Designing an antibody Fv against a Shouchella clausii YopX domain protein

The target is a YopX protein domain-containing protein from Shouchella clausii, possibly just one domain of it. Its site combines polar and charged loops with nonpolar side chains from neighboring strands and a helix.

Target sequence: MTKCKACEDSEYKFRAWYSSGTKELMLYEDYPGQVFKWLSEGQPLEIMQYTGLKDKRGVEIYKADLYREGDNLYKVVRMDEHAMYGLKVIKTNYVLIRGLTFPIWHYIGNAPLQTRGEIVGNIYENSALLNN

Starting Fv: VH: QVQLKQSGAELMKPGASVKISCKATGYSITNHNMEWVKQRPGHGLEWIGEIDASKGATNYNEKFKGKATLTADTSSNTAYMQLSSLTSEDSAVYYCARLLIVYLGRRPYFGMDFWGQGTSVTVSS VL: DIQLTQSPASLSASVGETVTITCRASGNIYKYLAWYQQKQGKSPQLLVYNAAKLADGVPSRFSGSGSGTQYSLKINSLQPEDFGNYYCQHESITTYTFGGGTKLELK

Folding the sequences together gives this model.
């Protein structure tokens, strides 16, 4: 049986932060569309899209992840224009970049910013990283 | 060593209410959800609901909403289940059980790893 | 809602035999399945979670397997303490569903 190769390489997947009062869990999909099935069932979810990109260690980068590069901590955000993801500066020693958002493909030197650092958590499971 | 000790057997009249206790030793009930399960001959095991004792939050099987009420007293490390408006259909053995959550990579898996000894409730006809 | 069907409903076997109990789900449950043992007159005890992972303290003669809609619990070289009832359980994110059970009796 021949499988559709494009179907196997989907970049369109999601995770969800589930918060029911008795449980708080980050839920990753077992199959495409599972998050939306849970949503249609009325589950209390915050949905996060996979960006299609991986950090320097090969870890998949999702919306709302916390990303460290050098002395800088970023939050992965959706930029309102062009269905694009960016890295919003959360913490930095460099005054000139405070509060800025860089496209996730933005170059620093010879390499894109998203290839230079690593995922260190997300805003739901690691909210303590936001407090400083 | 983890143990869950439940209150003793109850013989009840129709329409009454009963409250079953589940005292934990060897761990704090604020660290694990407590599950409640009904066992009746011919009906197997049925999940009733769960409580997060740290928050006082509950989640019920729809079949048991209005029938069962789950509470906890963290100072005595004891969970409770009250059954109201008893009928013969409520005659069963009731268990409390500790929920274990295990992460294998990113995926949470659930199991009830320690169970109370059971409390028999008999509702006279 | 997922429904679980266990088979057989009862099974007779001798000490030293190997037996297999099955659990069929009404839809794919992606290995979100646990197995419990309930000895006569006792409370249930967790044997297996994630379809195949043994709980702490469970003898290696027990093994779980399966995927999709079909799951099995295998008991190698039955011991006298293994007789009783066996239940499969599916966990969703909000609810827990038990199979109807399998009674394992001494032949």
């Amino acid at each position: 049986m021949t499988k559709c190769k494009a179907c196997e390489d989907s970049e369109y997947k999601f995770r969800a932060w589930y918060s029911s009062g008795t449980k708080e869990l980050m839920l990753y999909e077992d199959y495409p569309g599972q998050v939306f099935k849970w949503l249609s069932e009325g589950q209390p979810l915050e949905i996060m899209q996979y960006t299609g990109l991986k950090d320097k260690r090969g870890v998949e980068i999702y919306k709302a992840d916390l990303y460290r590069e050098g002395d800088n901590l970023y939050k992965v955000v959706r930029m309102d224009e062009h269905a694009m993801y960016g890295l919003k500066v959360i913490k930095t020693n460099y005054v000139l970049i405070r509060g800025l958002t860089f496209p996730i493909w933005h170059y620093i030197g010879n390499a894109p910013l998203q290839t230079r650092g690593e995922i260190v958590g997300n805003i739901y499971e690691n909210s303590a990283l936001l407090n400083n | 060593q983890v143990q869950l000790k439940q209150s003793g057997a109850e013989l009840m009249k129709p329409g009454a209410s009963v409250k079953i206790s589940c005292k934990a030793t060897g761990y704090s009930i604020t660290n694990h959800n407590m599950e409640w399960v009904k066992q009746r001959p011919g009906h197997g095991l049925e999940w009733i609901g769960e409580i997060d004792a740290s928050k006082g939050a509950t989640n019920y099987n729809e079949k048991f909403k209005g029938k069962a009420t789950l509470t906890a007293d963290t100072s005595s490390n004891t969970a409770y289940m009250q059954l109201s408006s008893l009928t013969s259909e409520d005659s069963a053995v009731y268990y409390c059980a500790r929920l274990l959550i295990v992460y294998l990579g990113r995926r949470p898996y659930f199991g009830m790893d320690f169970w109370g000894q059971g409390t028999s409730v008999t509702v006279s006809s | 809602d997922i429904q679980l069907t266990q088979s057989p409903a009862s099974l007779s076997a001798s000490v030293g035999e190997t037996v297999t109990i099955t659990c069929r789900a009404s839809g794919n449950i992606y290995k979100y399945l646990a197995w419990y043992q309930q000895k006569q007159g006792k409370s249930p005890q967790l044997l297996v979670y994630n379809a195949a992972k043994l709980a702490d303290g469970v003898p290696s003669r027990f093994s779980g397997s399966g995927s999709g809609t079909q799951y099995s619990l295998k008991i190698n070289s039955l011991q006298p303490e293994d007789f009783g009832n066996y239940y499969c359980q599916h966990e969703s994110i909000t609810t827990y569903t038990f199979g109807g059970g399998t009674k394992l009796e001494l032949k």

All structures and binding effects here are computed estimates, untested by experiment. Numbering is sequential along each chain. Binder residues are marked heavy or light, and unmarked residues belong to the target.

Initially, heavy CDR1 and CDR2 engage G21 through E24, while heavy CDR3 reaches K23, L25, Y28, D30 and E60. Light CDR1 covers D30 and Y31, and light CDR3 meets K23 and a patch formed by Y18, L27, W38 and Q43. Each mutant is built on and compared with the parent sequence, meaning the best design so far.

Given heavy R107→Q and light Y30→R, the first mutant is expected to fall short of the parent sequence in binding. The glutamine trades a salt bridge with D30 for hydrogen bonds to D30 and the Y28 backbone, while light R30 touches Y31 but leaves D30. Poorer engagement of D30 may be responsible.

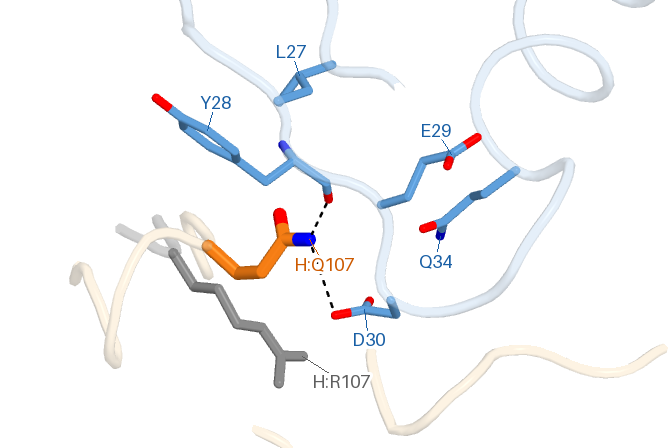
Heavy R107→Q near Y28 and D30, with the old side chain gray, the new one orange and target residues blue. Dashes in these pictures mark polar contacts in a single prediction; the discussion ignores those that don't recur across predictions.

Following heavy D52→N and light Y96→F, the Fv is predicted to bind more strongly. Asparagine, a donor where aspartate is not, adds a hydrogen bond to the T22 backbone. That plausibly outweighs the bond to K23 lost with the tyrosine hydroxyl. Both changes carry forward.

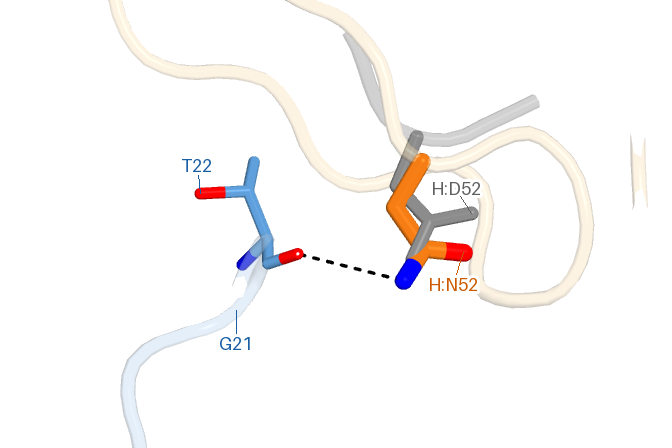
Heavy D52→N beside G21 and T22.

The mutant bearing heavy K55→A, heavy R106→F and light T94→H is modeled to stick far worse. In the parent sequence, heavy K55 pairs with E24, heavy R106 engages Y28, E60 and D65, and light T94 only grazes the target. Losing two salt bridges could explain the drop, but the mutant cannot be placed reliably, so its contacts are unknown.

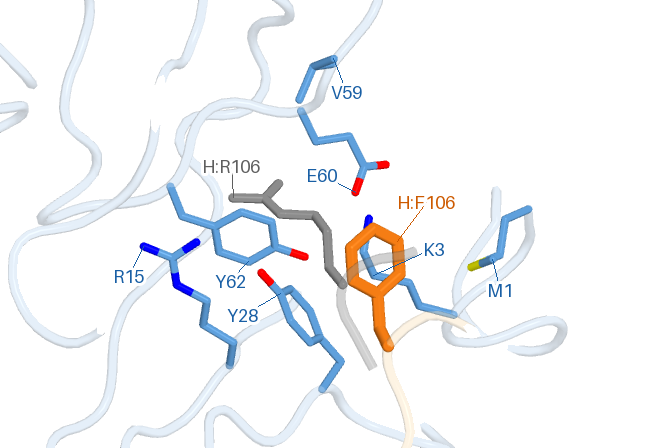
Heavy R106→F with R15, Y28 and E60.

With light Y30→H and light A52→N, expected binding falls below the parent sequence. The smaller histidine ring keeps Y31 but loses D30, and light position 52 makes no lasting contact either way. Heavy R106 also loses E60 and D65, so the cost may be spread across the interface.

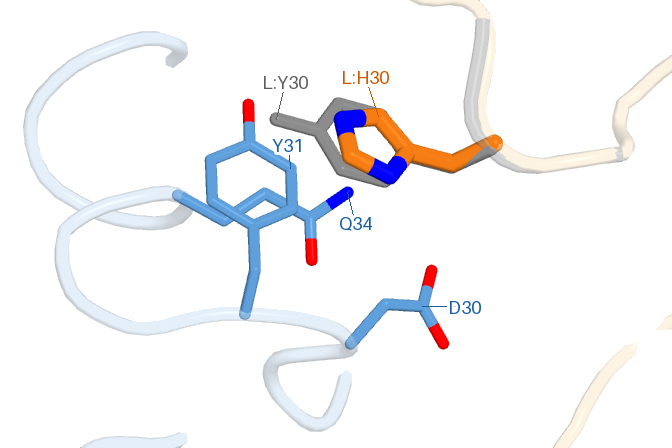
Light Y30→H near D30 and Y31, with the old binder superimposed on the new pose.

After heavy N33→P and light Y32→H, predicted binding is about as strong as before. Proline gives up the hydrogen bond to the T22 backbone, while histidine bonds to D30 without the tyrosine's packing. New contacts, including one between heavy N52 and the G21 backbone, may compensate. Neither change is kept.

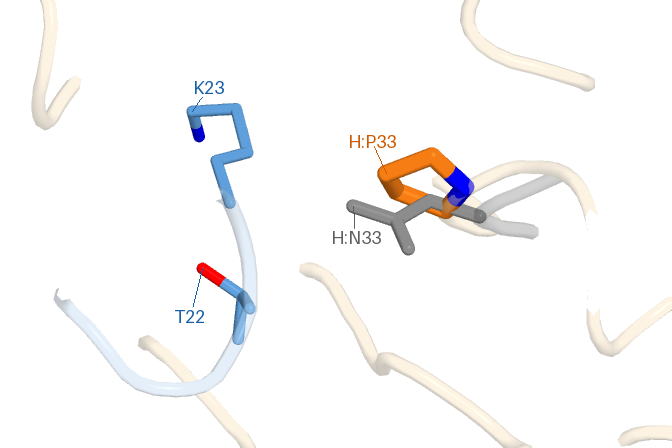
Heavy N33→P beside T22 and K23.

The mutant carrying heavy L99→F, heavy F110→E and light I93→L is predicted to stick far worse. Heavy E110 forms a salt bridge with K23, but heavy E50 loses its own, and the ring that covered K23 and L25 is gone. That exchange seems the likeliest cause, since light L93 keeps the same patch and heavy position 99 stays marginal.

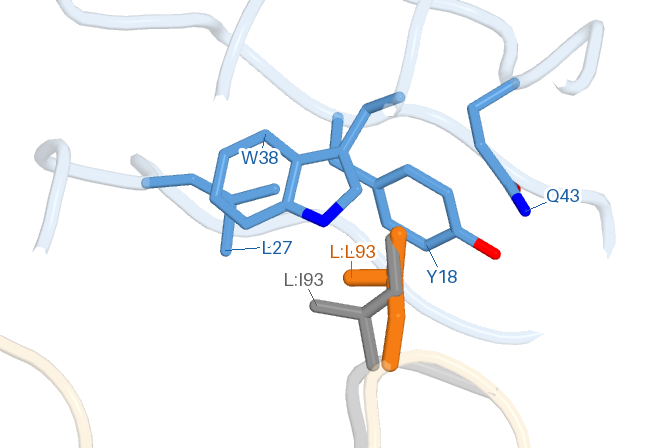
Light I93→L among Y18, L27, W38 and Q43.

Given light Y30→F and light Y32→H, the mutant is expected to surpass the parent sequence in binding. Phenylalanine still lies against D30 and Y31, so that packing needs no hydroxyl, and histidine retains the hydrogen bond to D30. Heavy I101 gains contact with L25, though these small differences do not clearly explain the improvement. Both changes are kept.

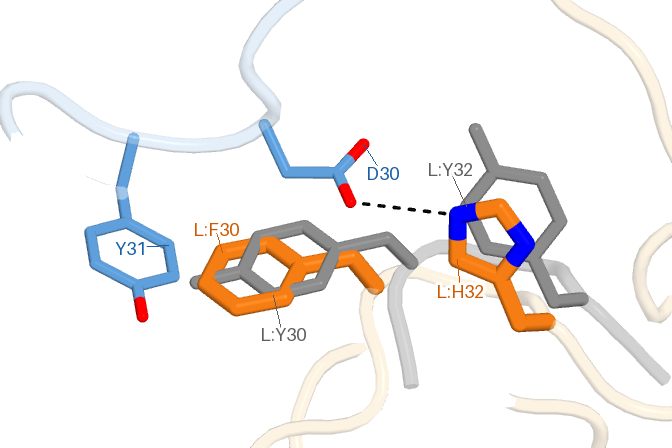
Light Y30→F and light Y32→H beside D30 and Y31.

Following heavy G111→A, light F30→Y and light F96→Y, computed binding is about the same. Light Y96 recovers its hydrogen bond to K23, light Y30 packs as before, and the alanine has no steady contact. Light I93 slips off W38 and Q43, perhaps canceling any gain. The parent sequence stays.

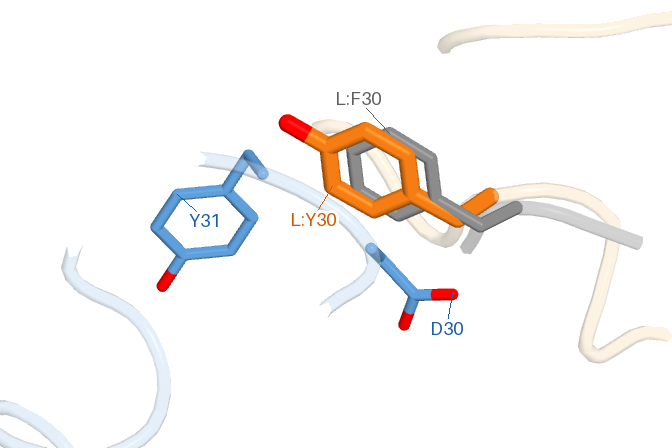
Light F30→Y beside D30 and Y31.

The mutant bearing light H32→R, light I93→F and light F96→Y is predicted to stick better. Light F93 puts a larger, aromatic surface against Y18, L27, W38 and Q43, and both its backbone and light Y96 hydrogen bond to K23. Together these may outweigh the bond to D30 lost at light position 32. All three changes carry forward.

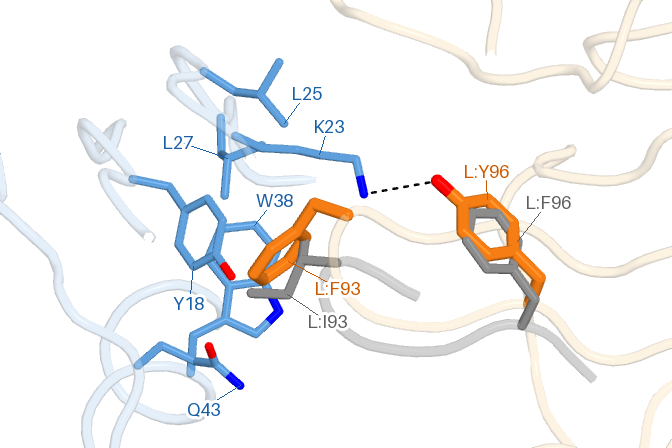
Light I93→F and light F96→Y with Y18, K23, L27, W38 and Q43.

With heavy N33→Y, heavy Y103→A and heavy R107→K, expected binding falls far short of the parent sequence. The new tyrosine reaches K23 and E24 but drops the T22 backbone bond, and heavy E50 also loses its bond to T22. Lysine keeps the D30 salt bridge without the Y28 backbone bond, while alanine removes only glancing contacts. Crowding around T22 is one possible cause.

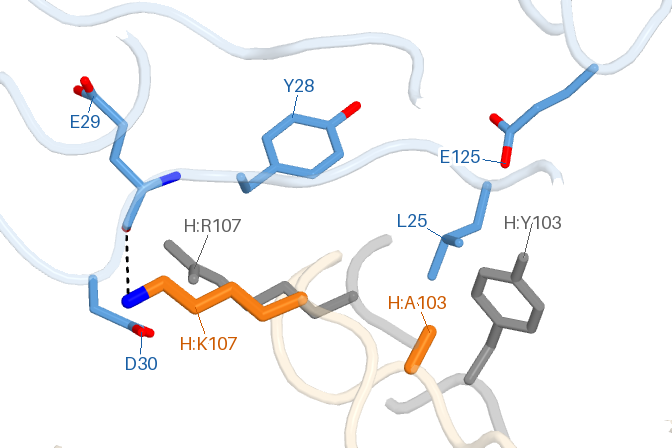
Heavy R107→K and heavy Y103→A with L25, Y28, D30 and E125.

After heavy A57→Q and light T94→Y, the Fv is predicted to bind about as strongly as before. Glutamine rests on G21 just as alanine does, and tyrosine turns a slight touch on Q43 into packing. The extra bulk apparently adds little, and neither change is kept.

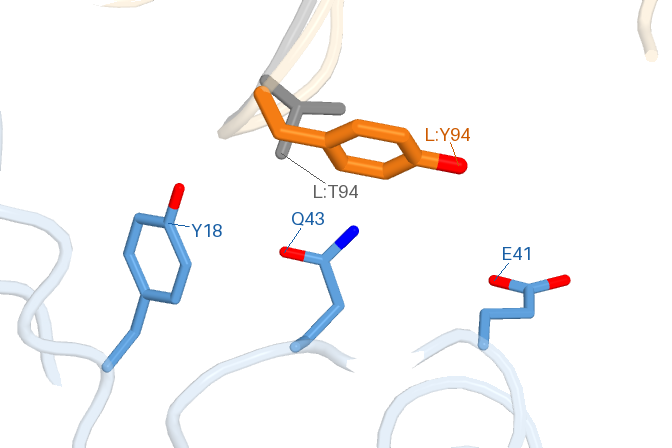
Light T94→Y near Y18, E41 and Q43.

The mutant carrying heavy N33→K, heavy E50→F and heavy N52→F is modeled to stick far worse. All three positions lose their hydrogen bonds to T22, and the salt bridge to K23 disappears. The Fv shifts, leaving heavy F52 against S20 and K23, which suggests that this polar cluster helps set the binding orientation.

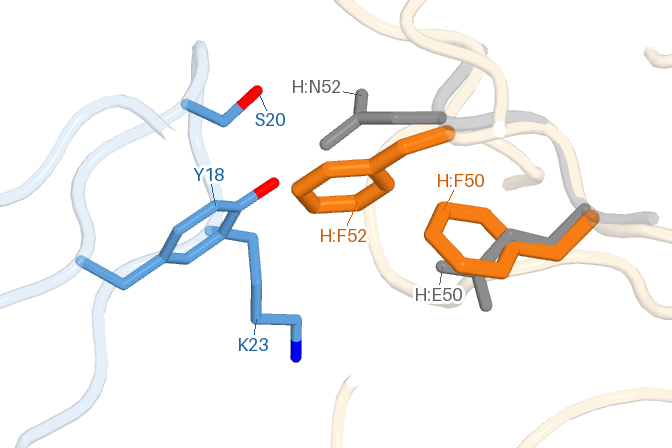
Heavy N52→F and heavy E50→F near Y18, S20 and K23, with the old binder superimposed on the new pose.

Given heavy K55→R and heavy R107→S, the mutant is expected to roughly equal the parent sequence in binding. Heavy R55 keeps the E24 salt bridge and adds a bond to the S20 backbone, while serine gives up the bonds to Y28, E29 and D30. Either the effects offset each other or heavy R107 matters less than its contacts suggest. Neither change is adopted.

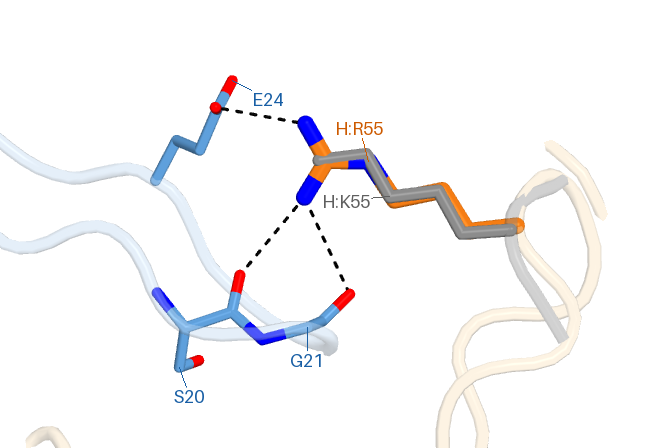
Heavy K55→R with S20, G21 and E24.

Following heavy E50→K and heavy T58→A, the Fv is predicted to bind more weakly. Lysine loses the hydrogen bond to T22 and puts a positive charge beside K23 in place of a salt bridge. Repulsion is a reasonable explanation, as heavy position 58 only brushes T22 with either side chain.

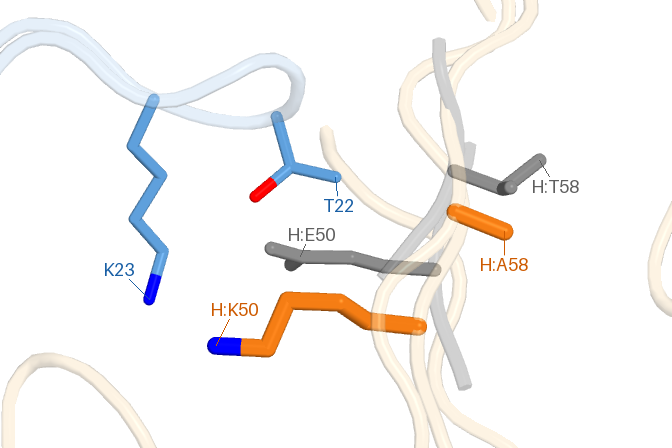
Heavy E50→K and heavy T58→A beside T22 and K23.

The mutant bearing heavy F110→Q and light F30→Y is expected to stick worse. Glutamine hydrogen bonds to K23 but no longer packs against it or L25, whereas light Y30 preserves the existing contacts. As with the earlier glutamate, a polar contact seems a poor replacement for nonpolar cover, though neither change is tested alone.

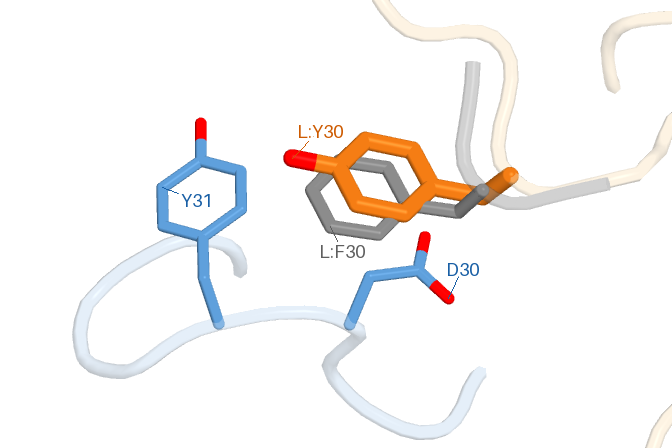
Light F30→Y against D30 and Y31.

With heavy P108→A and heavy Y109→T, modeled binding falls below the parent sequence. Alanine loses the proline's contact with L25, and heavy position 109 has no steady contact before or after. Heavy R106 loses D65 and heavy R107 loses Y28, so the replaced pair may help shape heavy CDR3.

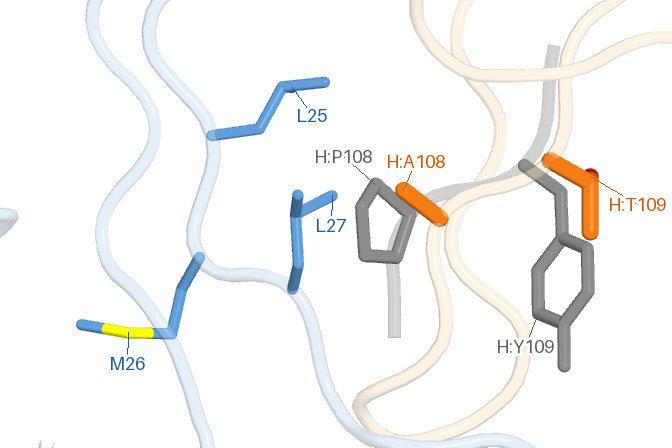
Heavy P108→A and heavy Y109→T near L25, M26 and L27.

After heavy N33→D and heavy Y103→H, predicted binding is about unchanged. Aspartate hydrogen bonds to T22 and forms a salt bridge with K23, while histidine stays peripheral. Heavy K55 loses its salt bridge to E24, possibly offsetting the gain. The parent sequence stays.

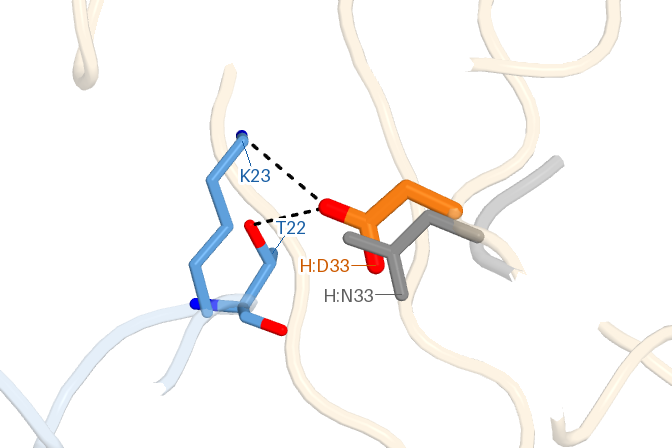
Heavy N33→D beside T22 and K23.

The best design overall carries heavy D52→N with light Y30→F, light Y32→R and light I93→F, and has its original light Y96 restored. It is predicted to bind far better than the starting Fv, with a confidently modeled interface.

Final Fv: VH: QVQLKQSGAELMKPGASVKISCKATGYSITNHNMEWVKQRPGHGLEWIGEINASKGATNYNEKFKGKATLTADTSSNTAYMQLSSLTSEDSAVYYCARLLIVYLGRRPYFGMDFWGQGTSVTVSS VL: DIQLTQSPASLSASVGETVTITCRASGNIFKRLAWYQQKQGKSPQLLVYNAAKLADGVPSRFSGSGSGTQYSLKINSLQPEDFGNYYCQHESFTTYTFGGGTKLELK

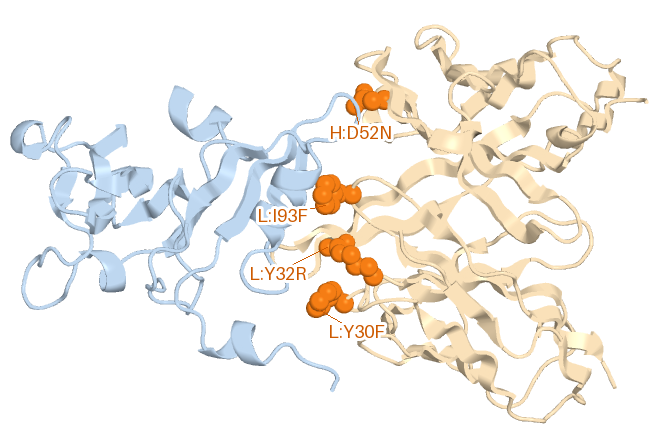
The whole final complex, with the target pale blue, the binder pale orange and side chains that differ from the start as orange spheres.

Because the changes come in groups, preferences at single positions are inferences. Around T22 and K23, the predictions favor compact polar partners: asparagine at heavy 52, glutamate at heavy 50 and a small residue such as asparagine at heavy 33. They also favor positive charge at heavy 55 for E24 and arginine at heavy 106 for Y28, E60 and D65. Heavy 107 and light 32 appear more flexible, and light 96 accepts tyrosine or phenylalanine.

For packing, the predictions favor phenylalanine at heavy 110 over K23 and L25, at light 30 over D30 and Y31, and at light 93 against Y18, L27, W38 and Q43, with heavy P108 on L25. They argue against positive charge at heavy 50, bulky rings in the cluster around T22, polar replacements for heavy F110, arginine or histidine at light 30, and removing the charges at heavy 55 and heavy 106 together.